The target is transcription factor PRE4 from Arabidopsis thaliana: MSSRKSRSRQTGASMITDEQINDLVLQLHRLLPELANNRRSGKVSASRVLQETCSYIRNLSKEVDDLSERLSQLLESTDSAQAALIRSLLMQ

The starting nanobody, numbered sequentially along its chain: EVQLVESGGRLVRTGGSLRLSCAASGDTSGIIAMGWFRQAPGKEREVVAEIQTPRGSTWHADFVKGRFTISRDNAKNTVYLQMNSLKPEDTAVYYCAALLGLPDGYYEDHWGQGTQVTVSS

A model of the two together, with the target as the first chain:
Amino acid sequence: MSSRKSRSRQTGASMITDEQINDLVLQLHRLLPELANNRRSGKVSASRVLQETCSYIRNLSKEVDDLSERLSQLLESTDSAQAALIRSLLMQ
Amino acid sequence: EVQLVESGGRLVRTGGSLRLSCAASGDTSGIIAMGWFRQAPGKEREVVAEIQTPRGSTWHADFVKGRFTISRDNAKNTVYLQMNSLKPEDTAVYYCAALLGLPDGYYEDHWGQGTQVTVSS
């Protein structure tokens, strides 16, 4: 397609303002309080804040996966007699 | 440069109330949020509450929700923390902090010197 409307840019870069980036940073601090606890002295770029946010989210995802695996292993290893006993105690 | 001065920390009894103040002075034009943090002896600093300058949106940590309220007096560039139903575990040094958004896409935190809050049992 060689129509000359052509080479229009993607909207992303030209539509992102400092105010929008500031709002994102503020929303991340509100949603992820651990990021606010890790604030440091000195200047940090928005890119660094985003990288730290991504790392934090990735670590949380790994923790969820690990806990899910531990729970699955525990449920598979639970003796049926022990499970029945536990249920009988809870039904009392 | 931004300077933050906290005041209001003191000894109070369990169940009591206290209001902390933080006055911002100097070049405050870049402030996008102000908030309160606390640090008990031997513990890591933790965020207590934050108020966002553009729209006044507030946020409070779960461990203080319903007991503490952050607010701002726009005319005085002053942020307050109203602390009710105080517990001994609220004992800490409370710090005011301002988050600045800089024109070059950088962010900078400024901190006050802290004010001691002690809640006796």

All structures and binding outcomes here are computed predictions, not assay results.

## Round 1: position 52

The first replacement is Q to S at position 52 in CDR2, where glutamine rests against target L26 and hydrogen-bonds to its backbone. The design ranks about the same, so the start remains the running best. Serine only grazes target L26 and R30, but binder A33 now meets L26 and binder S57 bonds to R30, perhaps compensating.

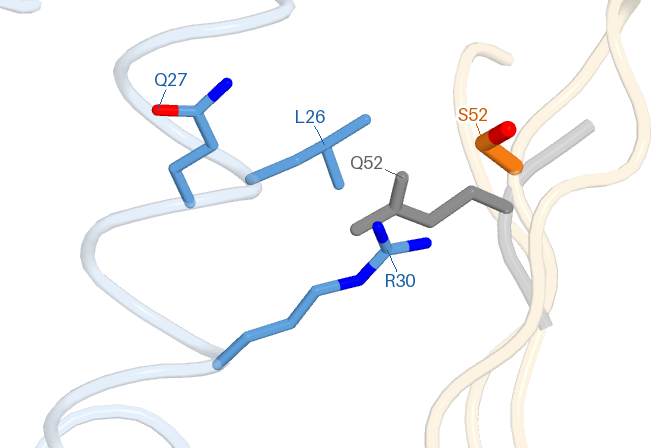
Q to S at position 52, with the old side chain gray, the new one orange, and target L26, Q27 and R30 blue. These views use one predicted model apiece and draw its polar contacts as dashes; the description keeps to bonds found in a majority of the models.

## Round 2: positions 59 and 109

W to V at position 59 accompanies D to Q at position 109. The tryptophan covers target R30 and P33, while the aspartate forms a salt bridge with target R39. The pair is predicted to bind more weakly. No reliable placement emerges, so lost aromatic surface and lost charge are only possible explanations.

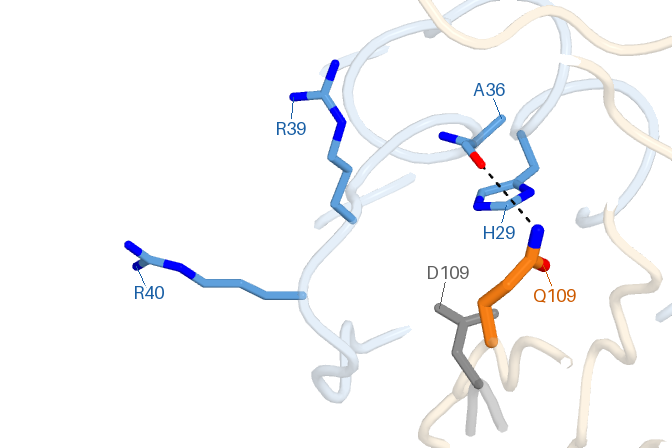
D to Q at position 109, with target H29, A36, R39 and R40.

## Round 3: positions 28 and 100

T to I at position 28 and L to V at position 100 alter residues without lasting target contact. The variant ranks worse. It cannot be placed with confidence, and the contacts offer no explanation.

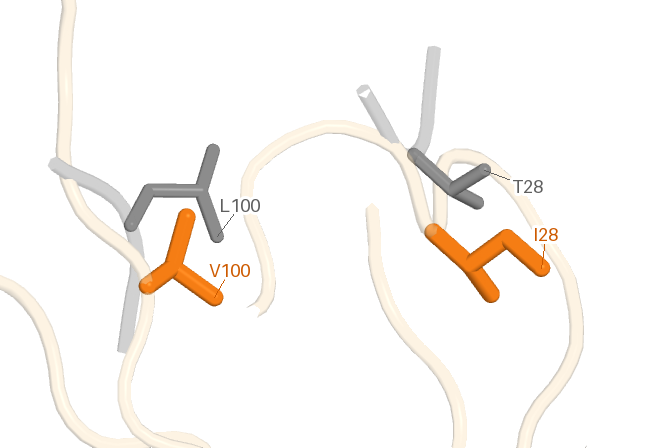
T to I at position 28 and L to V at position 100.

## Round 4: positions 52 and 105

Q to S at position 52 returns, with G to L at position 105 in CDR3. The glutamine touches target L26, and the glycine shares a backbone hydrogen bond with target A46. The modelled interface improves, and both replacements enter the running best.

Leucine keeps the backbone bond and adds packing against target D18 and I21, while binder E50 gains a salt bridge to target R30. Since the serine alone is neutral, the gain probably comes from leucine covering helix surface that glycine cannot reach.

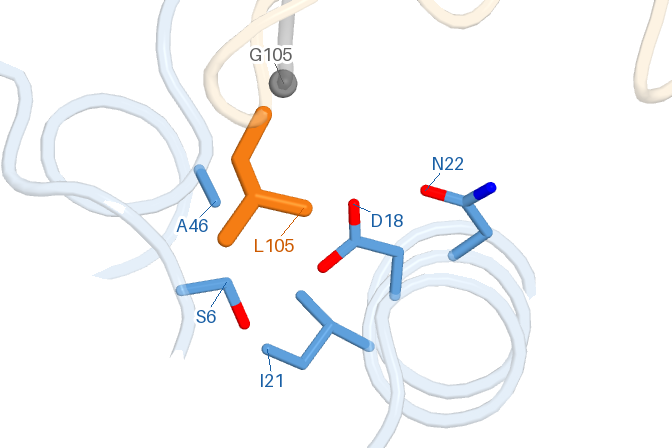
G to L at position 105, with target D18, I21 and A46.

## Round 5: position 105

L to D at position 105 exchanges the side chain lying against target D18 and I21. This is predicted to destabilize the complex. Aspartate pairs with target R9, but the binder shifts, and its V47 and E50 lose bonds to target N37 and R39, respectively. A carboxylate plausibly fits poorly beside acidic D18 and nonpolar I21.

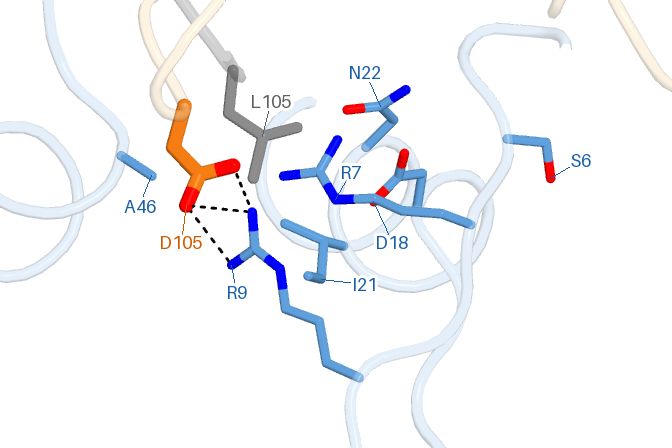
L to D at position 105, with target R9, D18 and I21.

## Round 6: positions 102 and 109

L to Q at position 102 joins D to Y at position 109. The leucine leans on target K43, and the aspartate pairs with target R39. The design comes out behind in the prediction. Glutamine scarcely reaches K43, and tyrosine settles against target H29 and A36 as the binder moves. Lost packing, the lost salt bridge or both may be responsible.

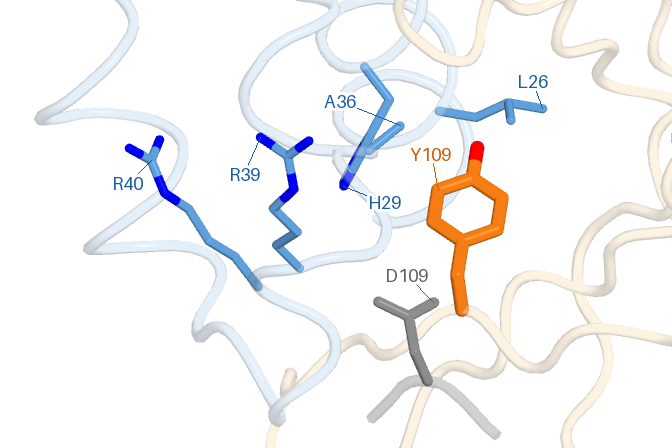
D to Y at position 109, with target H29, A36 and R39.

## Round 7: position 105

L to Y at position 105 puts a ring where leucine meets target D18 and I21. The modelled interface deteriorates. Tyrosine still touches I21 and hydrogen-bonds to D18, but binder V47 loses its hold on target A36 and N37. The local contacts do not explain the result, so the cost may lie in such distant losses.

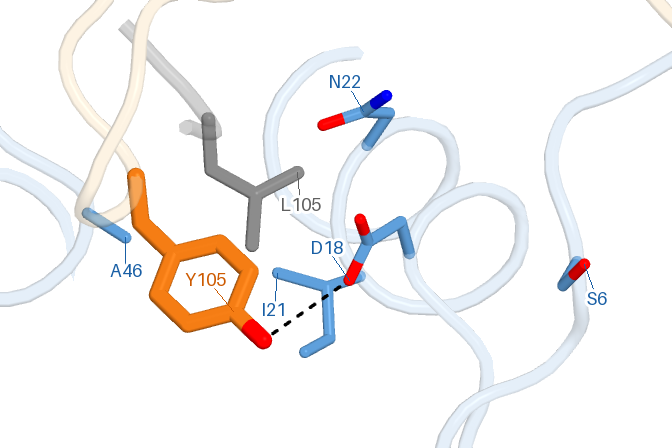
L to Y at position 105, with target D18, I21 and A46.

## Round 8: positions 52 and 58

S to K at position 52 comes with T to E at position 58. Both old residues brush target R30, and the serine also skims target L26. The combination ranks worse. Lysine pairs with target D23 and lies against L26, but binder E50 loses its bridges to target R30 and R39, which may outweigh the gain.

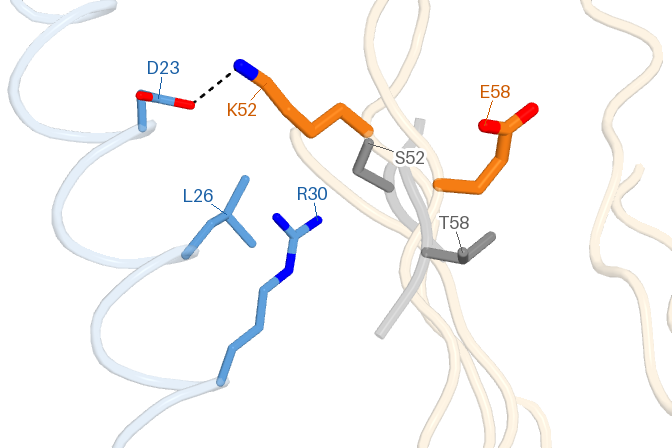
S to K at position 52 and T to E at position 58, with target D23, L26 and R30.

## Round 9: positions 28 and 105

T to I at position 28 is combined with L to G at position 105. Of the old residues, only leucine holds the target, at D18, I21 and A46. Predicted binding weakens. Isoleucine finds no partner, and glycine merely brushes target S45 and A46. Lost leucine packing is the likely cause, consistent with round 4, though position 28 may contribute.

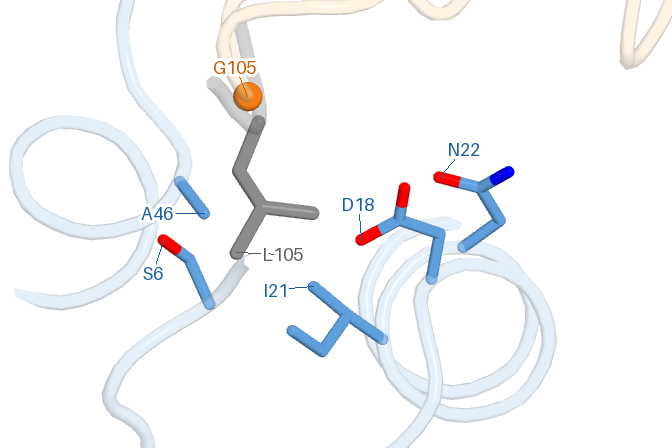
L to G at position 105, with target D18, I21 and A46.

## Round 10: positions 50, 57, 105 and 109

This round combines E to W at position 50, S to T at position 57, L to M at position 105 and D to Y at position 109. The two acids and the serine engage target R30 and R39 between them, and leucine covers target D18 and I21. The design ranks far worse. It has no dependable binding geometry. Removing both acidic partners of the arginines is a plausible cause, but no replacement is isolated.

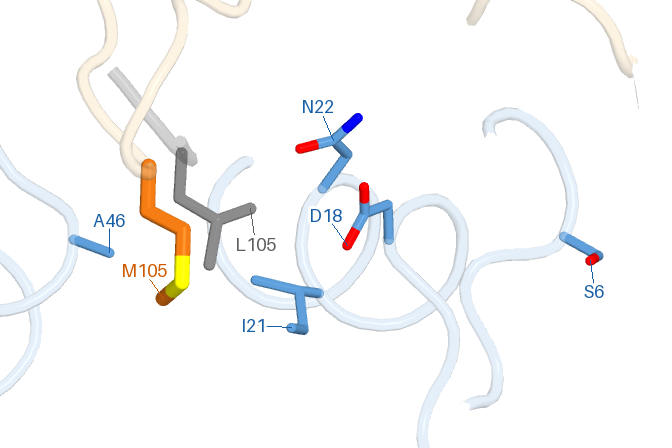
L to M at position 105, with target D18, I21 and A46.

## Round 11: position 50

E to D at position 50 shortens the acid that bridges target R30 and R39. The variant is predicted to bind more tightly and becomes the running best. Aspartate gives up R39, but both pairs with R30 and packs against it. The shorter acid may fit this arginine more snugly, while binder D109 still serves R39.

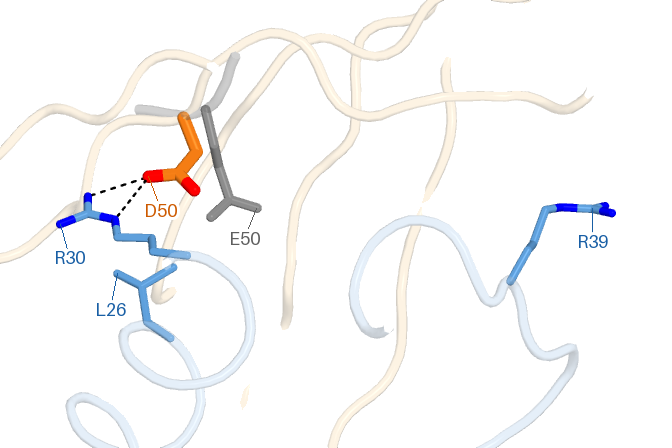
E to D at position 50, with target L26, R30 and R39.

## Round 12: positions 28 and 101

T to L at position 28 and G to S at position 101 change residues with no persistent target partner. The prediction is essentially unchanged, and neither is kept. Leucine makes no lasting contact, while S101 hydrogen-bonds to target N22 and, through the backbone, to target R4. Such bonds may only repay the cost of displacing water.

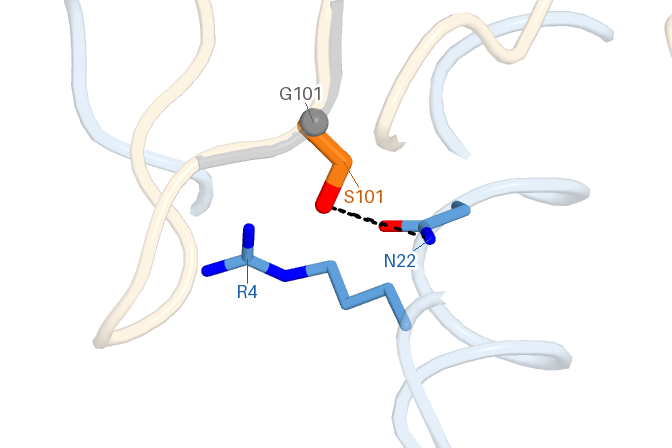
G to S at position 101, with target R4 and N22.

## Round 13: positions 34, 54, 55 and 101

The replacements are M to I at position 34, P to S at position 54, R to D at position 55 and G to S at position 101. Only the proline touches the target, faintly, at E19. The design comes out slightly ahead in the prediction, and all four join the running best.

Binder S101 bonds to target N22, I34 and S54 lack stable contacts, and D55 sits near target D23, a potentially repulsive pairing. These contacts do not clearly explain the small gain.

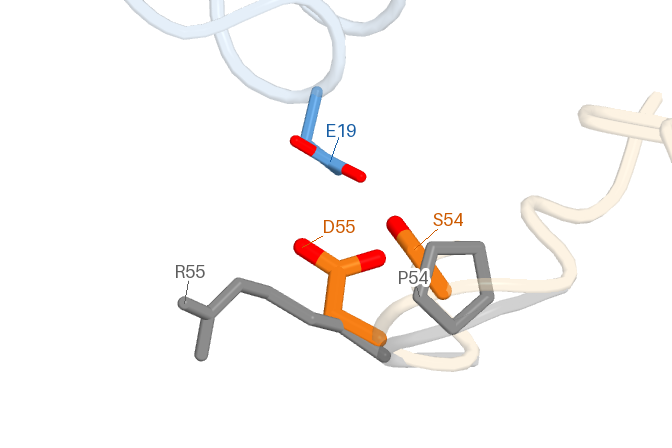
R to D at position 55 and P to S at position 54, with target E19.

## Round 14: positions 99 and 105

L to Q at position 99 accompanies L to W at position 105. The first leucine grazes target R39, and the second covers target D18 and I21. The design ranks about level, so the running best stands. Glutamine makes only light contacts. Tryptophan lies against target R7, R9 and I21 and bonds to D18, but binder A33 and S101 lose their contacts, perhaps cancelling any benefit.

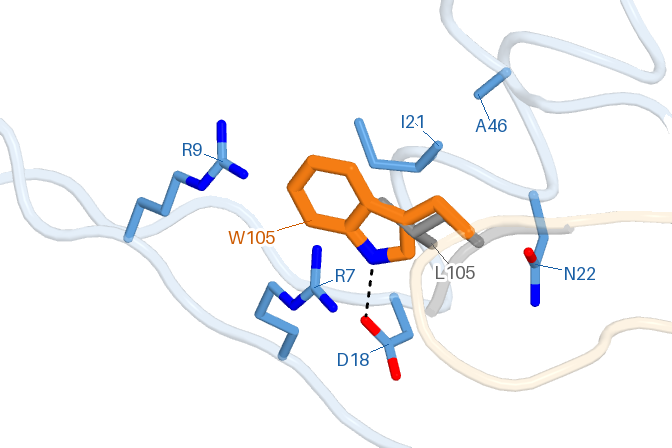
L to W at position 105, with target R7, R9, D18 and I21.

## What the target wants

The overall best is the round 13 design: EVQLVESGGRLVRTGGSLRLSCAASGDTSGIIAIGWFRQAPGKEREVVADISTSDGSTWHADFVKGRFTISRDNAKNTVYLQMNSLKPEDTAVYYCAALLSLPDLYYEDHWGQGTQVTVSS

It carries I34, D50, S52, S54, D55, S101 and L105. It ranks far better than the start, with moderate confidence in the predicted interface.

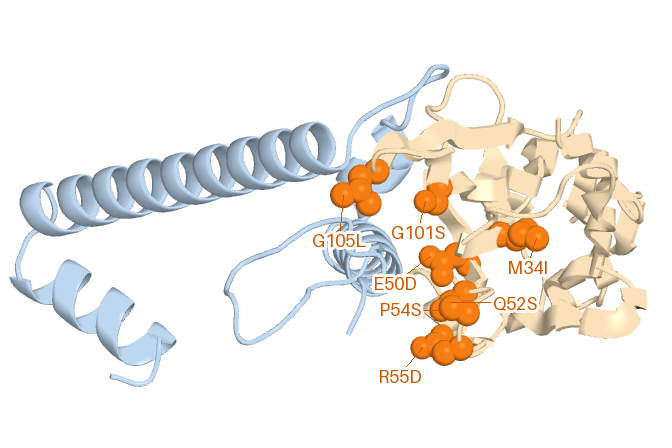
The final complex, with the target pale blue, the binder pale orange and the changed side chains as orange spheres.

The predictions favor a CDR3 whose backbone bonds to target V44 and A46, with leucine at binder position 105 covering target D18 and I21. Tryptophan appears tolerated there, whereas designs with aspartate, tyrosine or glycine fall behind. Binder L102 and the aromatic Y106 and Y107 line target residues 43 to 46, although neither tyrosine is tested by replacement.

They also favor acids facing the target's arginines: binder D50 at R30 and binder D109 at R39. Nearby, binder S57 hydrogen-bonds to R30, while binder W59 and V47 supply nonpolar surface around target P33.

The predictions argue against removing those acids, although every such design also carries other replacements, and against adding a polar contact at the expense of established ones elsewhere.